# Binder variants against trimethylamine methyltransferase

The target is a bacterial trimethylamine methyltransferase.

Target sequence: MKQSPHEKSRHERLEPSRFSAGGFLGTDDRPVDEIIADDLRALDRLGVTRETLACALRNTYQKARDAFGAEIEIRPGVSAVFHESMGRIPSPFRGDGVFPKGEAVVTDNVSGSTLRLSALGIALIEKHGFFQGGGSAYRIDPAAAVRMLDVRS

Starting minibinder: DEELKKEYEDLVKNMDEEEAEWMKEFIDAMPEEDRKKLGEILRRIRDGEDVTLEEAERELDIDLGMIFGQ

Predicted starting complex, target first:
Amino acid sequence: MKQSPHEKSRHERLEPSRFSAGGFLGTDDRPVDEIIADDLRALDRLGVTRETLACALRNTYQKARDAFGAEIEIRPGVSAVFHESMGRIPSPFRGDGVFPKGEAVVTDNVSGSTLRLSALGIALIEKHGFFQGGGSAYRIDPAAAVRMLDVRS
Amino acid sequence: DEELKKEYEDLVKNMDEEEAEWMKEFIDAMPEEDRKKLGEILRRIRDGEDVTLEEAERELDIDLGMIFGQ
């Protein structure tokens, strides 16, 4: 049964931020707060703090960026390549500012799984616990990131 | 800037209320260099230039597509 229009509007106003659904949410229909809570619970079950994961992601991003487009080995079987892109993109969260658009693409060379690490994507995790919505090309699944980067608590 | 308020309102006139509120807070948090560029754009509008929001985005080197679902 659908929520009444009044109930849906009240729910949406209680969220920490309002975004256009297509950009950061992909095809995910969950409220932003629910997405954040679910992903932080997943990270907690893995025994990894948000801060530890953000640090690992940022180190990987920086190493790839410092390689000037060369492919680097992050760990056995996992590589990264940085792609520069001009321009800046604002955070959907008020007050966070703008971030460069470049991204490190991290690949598990056995499974073919990838992560797309951007300065904004990492900041969203670090500041807000927001890994983005399911179906977003820039979503970072917590379990996948912890596995691929071998993040230890 | 208060003196450029009319020009700002014209630049963002097609935004809905929620988008306009987000934009106001984004501008308030904007680095000084970017605010200066925005002010220059608004002065050009006051002086009669036809500057669209898309042109302003290009001059500021800021892509709003992810915010507005593009």

All structures and binding changes described here are computational predictions, not experimental observations.

1. Asp61→Arg replaces a binder loop residue that rests on target Gly87 and pairs backbones with target Arg88. The complex is predicted to be far looser than with the starting design, which remains the incumbent. No reliable pose emerges, but a positive charge beside Arg88 is plausibly repelled.

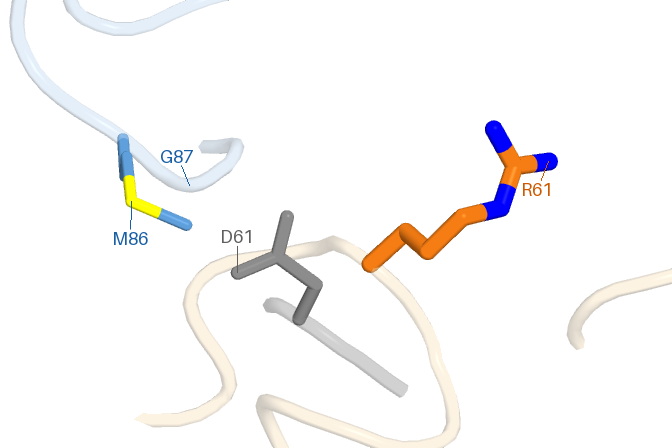
Asp61→Arg overlaid on the incumbent's pose, with the old side chain gray, the new one orange and target Met86 and Gly87 blue. Each close-up shows one of several predicted models, with close polar atoms joined by dashes; the text follows the consensus of the predictions, so the two can differ.

2. Asp63→Asn comes with Ile67→Arg. Binder Asp63 pairs backbones with target Arg88 and salt-bridges Lys101, while Ile67 lies against target Pro90 and Pro92. Predicted engagement is greatly reduced, and the binder's placement is uncertain. Losing the salt bridge or bringing charge to the prolines could each be responsible.

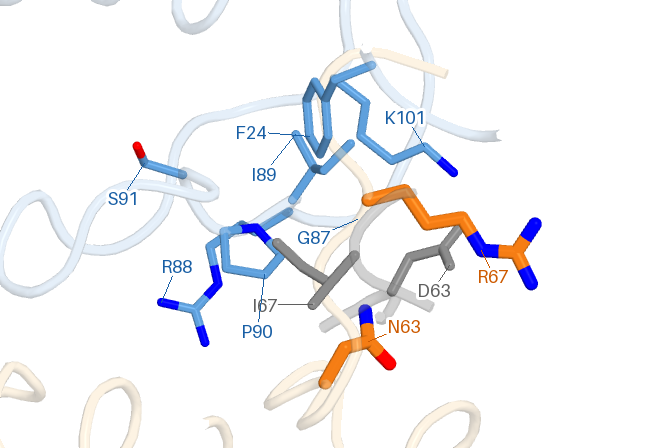
Asp63→Asn and Ile67→Arg overlaid on the incumbent's pose, near target Arg88, Pro90 and Lys101.

3. Ile62→Glu and Asp63→Tyr alter the isoleucine nestled against target Arg88, Pro90 and Val98, along with the partner of target Lys101. Modelled binding is sharply diminished, with no dependable pose. The pair probably sacrifices both nonpolar packing and a well-placed charge.

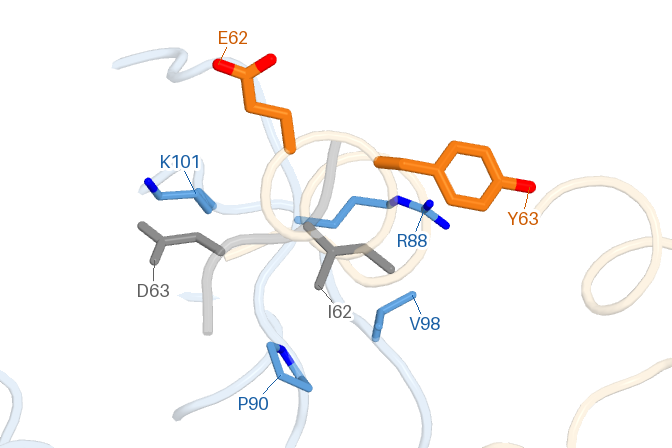
Ile62→Glu and Asp63→Tyr overlaid on the incumbent's pose, near target Arg88, Pro90, Val98 and Lys101.

4. Trp22→Tyr and Phe26→Ile sit in the binder's second helix. Both old rings touch target Pro90; the tryptophan also hydrogen-bonds to the Pro92 backbone, and the phenylalanine reaches Val98. The predicted complex is tighter, and this variant becomes the incumbent. In a shifted pose, Tyr22 lies against target Arg18, Pro92 and Arg94 and bonds to the Ser91 backbone, while Ile26 keeps only Pro90. Binder Glu18 gains a salt bridge to target Arg94, though some loop packing is lost. The tyrosine's fit may explain the gain, but this variant cannot separate the replacements.

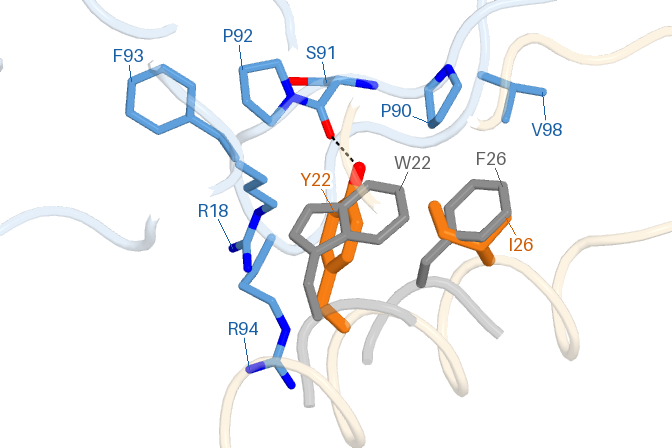
Trp22→Tyr and Phe26→Ile with target Arg18, Pro90, Ser91, Pro92, Arg94 and Val98.

5. Ile26→Leu changes a contact with target Pro90, and Gln70→Ser changes the binder's last residue, which only grazes target Ser17. Computed engagement falls below the incumbent's. Leu26 still meets Pro90, and Ser70 makes no lasting contact. The pose shifts, however, drawing Tyr22 off target Arg18 and Pro92 and breaking the Glu18 bridge to target Arg94, which may account for the loss.

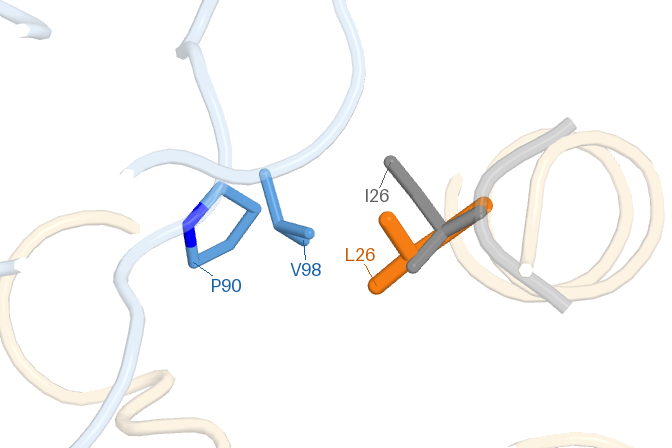
Ile26→Leu with target Pro90 and Val98.

6. Met66→Tyr replaces a binder loop side chain lodged among target Arg18, Phe24, Ile89, Pro90 and Pro92. Predicted binding is diminished. Tyr66 touches only target Arg18 and Ala21, so in this setting the rigid ring seems unable to follow methionine into the nonpolar patch.

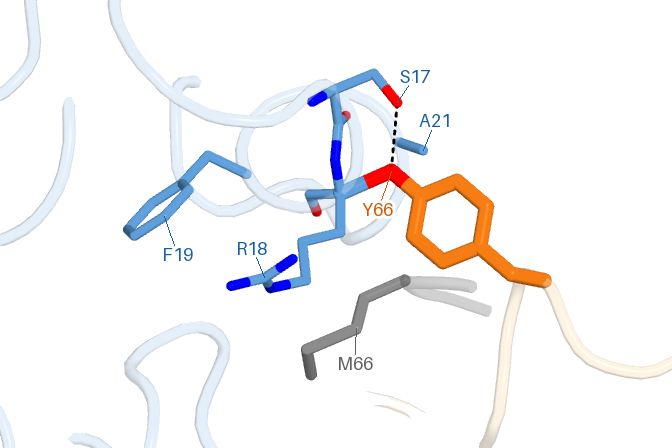
Met66→Tyr with the incumbent overlaid on the new pose, near target Arg18 and Ala21.

7. Glu18→Arg and Glu21→Asp lie in the second helix. Binder Glu18 salt-bridges target Arg18 and Arg94, and binder Glu21 just brushes the latter. The complex is expected to be far looser, and no trustworthy pose is found. Charge reversal facing the arginines is the likeliest cause, although the shorter acid may contribute.

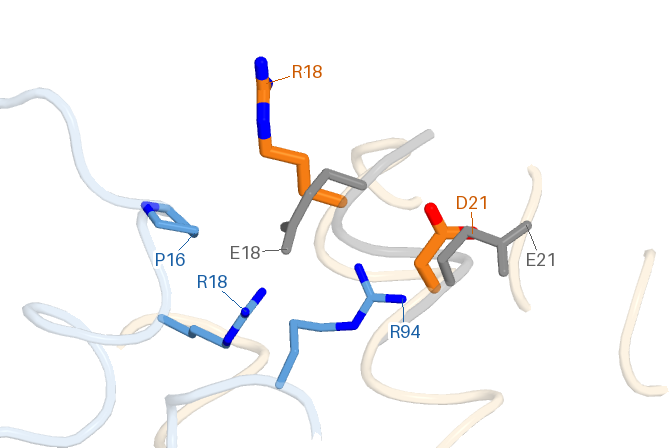
Glu18→Arg and Glu21→Asp overlaid on the incumbent's pose, near target Pro16, Arg18 and Arg94.

8. Lys6→Glu changes a first-helix residue with no stable target contact. Glu25→Asp shortens a second-helix acid that lies against target Arg94, salt-bridges it and bonds to the Gly95 backbone. Predicted engagement improves, and both replacements enter the incumbent. Asp25 holds Arg94 but releases Gly95, and Glu6 stays off the interface. Binder Glu18 also loses target Arg94, and binder Ile62 loses target Pro90. The contacts do not explain the gain; a more negative binder may simply suit this basic site.

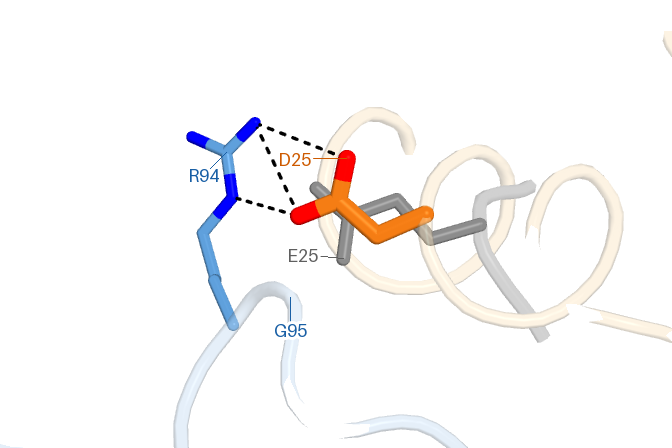
Glu25→Asp with target Arg94 and Gly95.

9. Met66→Tyr is now made in the new incumbent, where methionine has the same target neighbours as before. Modelled binding is essentially preserved, and Met66 stays. This time the ring reaches target Phe24, Ile89 and Pro90 as well as Arg18, Ala21 and Gly22, and the residue bonds to the Pro90 backbone. Tyrosine's fit apparently depends on context, without surpassing methionine's.

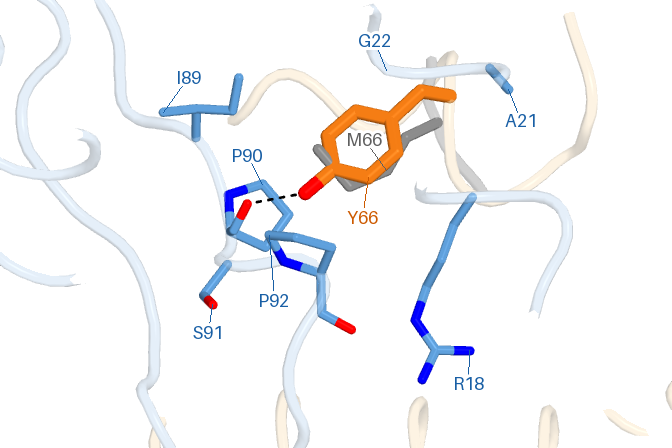
Met66→Tyr with target Arg18, Ala21, Gly22, Ile89 and Pro90.

10. Asp61→Glu and Asp63→Phe alter the loop that pairs with target Arg88. Asp61 also bonds to target Gly87, while Asp63 touches target Ile89 and salt-bridges Lys101. The computed complex is far looser, with no reliable pose. The missing charge at 63 is a reasonable suspect, though lengthening 61 could also disturb the pairing.

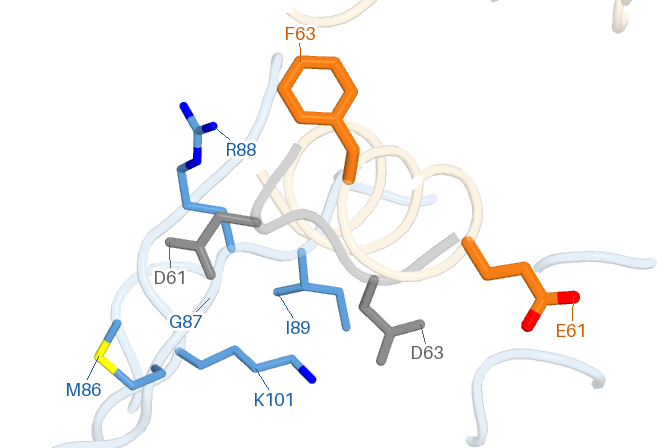
Asp61→Glu and Asp63→Phe overlaid on the incumbent's pose, near target Gly87, Arg88, Ile89 and Lys101.

11. Ile26→Leu, over target Pro90, comes with Asp34→Tyr, at the third helix's salt bridge to target Arg88. Predicted engagement is greatly reduced. Leu26 retains Pro90, and Tyr34 leans on Arg88 with a hydrogen bond but no countercharge. The pose shifts toward target Phe19, and Tyr22 leaves target Arg18 and Pro92, as in the other leucine variant. The shift and the lost salt bridge may both be costly.

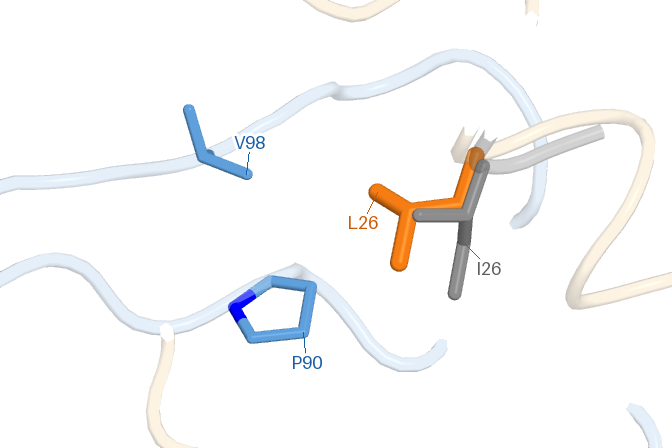
Ile26→Leu with the incumbent overlaid on the new pose, near target Pro90 and Val98.

12. Glu18→Asp and Asp63→Tyr change the binder's salt-bridge partners for target Arg18 and Lys101, respectively. Modelled binding is sharply diminished, and the pose is unresolved. Tyrosine cannot balance the lysine's charge, and the shorter acid may fall short of the arginine.

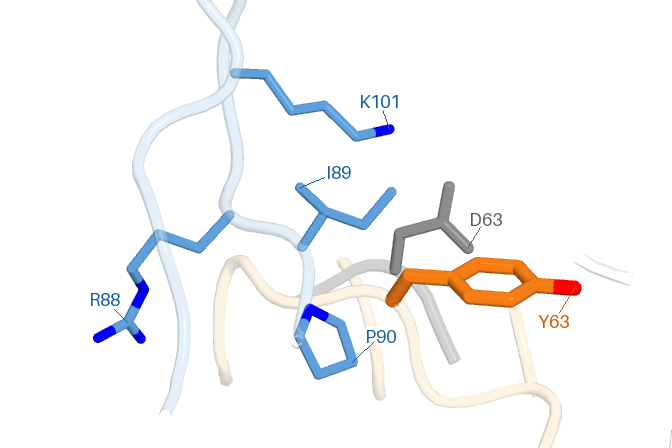
Asp63→Tyr overlaid on the incumbent's pose, near target Arg88, Ile89 and Lys101.

13. Tyr22→Trp is paired with Met66→Tyr. The old tyrosine touches target Arg18, Pro92 and Arg94 and bonds to Ser91, while the methionine covers the patch around target Phe24. The predicted complex is looser. Yet Trp22 keeps those contacts and adds target Pro90, and Tyr66 bonds to the target backbone at Pro90 and Ser91, so contacts offer little explanation. Since Met66→Tyr alone is neutral in this incumbent, suspicion falls on tryptophan or on the combination.

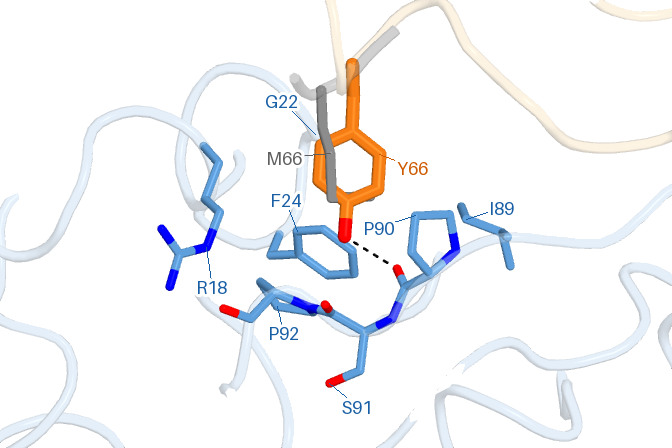
Met66→Tyr with target Arg18, Phe24, Ile89, Pro90 and Ser91.

14. Asp25→Glu and Asp63→Arg replace the acids paired with target Arg94 and Lys101. Computed engagement is greatly reduced, leaving no credible pose. Earlier designs dock with Glu25, so repulsion between binder Arg63 and the lysine is probably the larger problem.

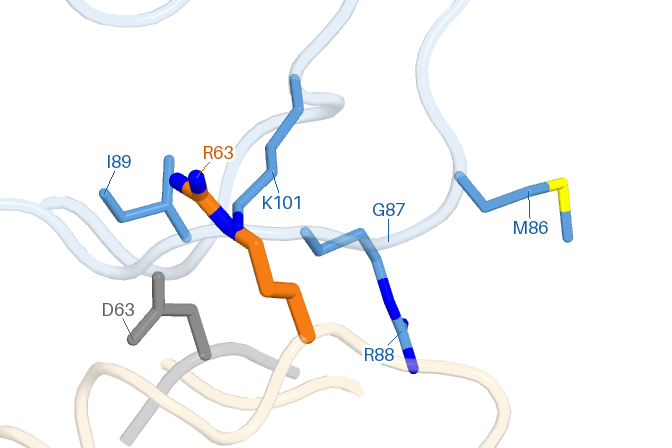
Asp63→Arg overlaid on the incumbent's pose, near target Arg88, Ile89 and Lys101.

15. Tyr22→Trp enlarges the ring beside target Pro92, and Asp34→Gln neutralizes the partner of target Arg88. Predicted binding is sharply diminished, and the binder cannot be placed reliably. Both variants lacking Asp34 fare very poorly, suggesting that its charge matters, though neither isolates it.

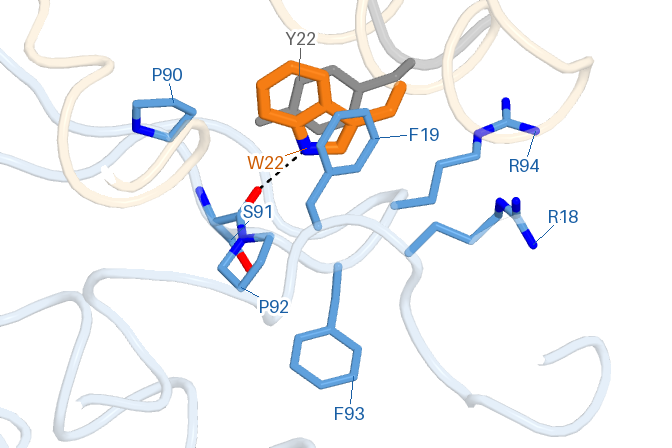
Tyr22→Trp with target Arg18, Pro90, Ser91, Pro92 and Arg94.

16. Ile26→Phe restores the starting residue where isoleucine touches only target Pro90. The complex is predicted to be tighter, and the variant becomes the incumbent. Phe26 spans target Pro90 and Val98, and binder Met66 adds target Gly22 and Ser91, although Asp63 leaves target Ile89. The larger ring probably covers this nonpolar surface better, which suggests that Tyr22 drives the gain in variant 4.

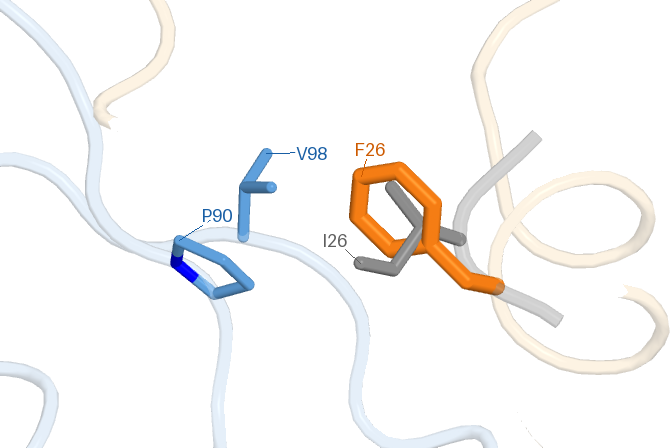
Ile26→Phe with target Pro90 and Val98.

The best design overall is variant 16, which carries Lys6→Glu, Trp22→Tyr and Glu25→Asp and is predicted to bind far better than the start.

Final sequence: DEELKEEYEDLVKNMDEEEAEYMKDFIDAMPEEDRKKLGEILRRIRDGEDVTLEEAERELDIDLGMIFGQ

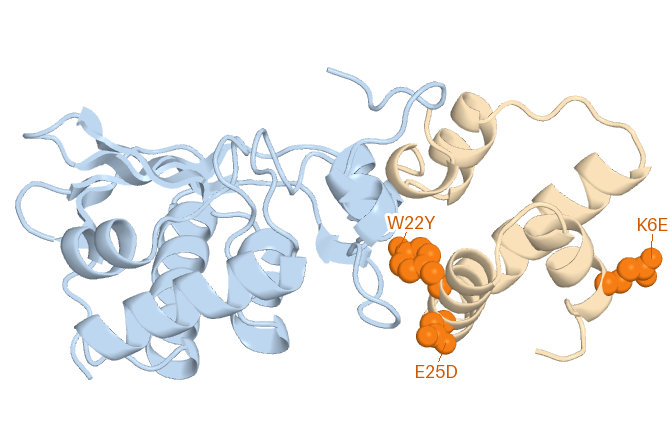
The final complex, with the target pale blue, the binder pale orange and the side chains that differ from the start as orange spheres.

The predictions favor a nonpolar centre bordered by acids. Binder Phe26, Ile62, Met66 and Ile67 cover the target surface around Phe24, Pro90 and Val98. Position 26 prefers phenylalanine to isoleucine, and flexible methionine at 66 matches or beats tyrosine. At 22, tyrosine appears preferable to tryptophan, lying against target Pro92 and bonding to the Ser91 backbone.

Around this centre, binder Glu18 pairs with target Arg18, Glu21 and Asp25 with target Arg94, Asp34 with target Arg88, and Asp63 with target Lys101. Binder residues 60, 61 and 63 also hold Arg88 through their backbones. The predictions argue against arginine at 61 and, on the evidence of paired replacements only, against arginine at 18, charge at 62 or 67, leucine at 26, and removing the acid at 34 or 63.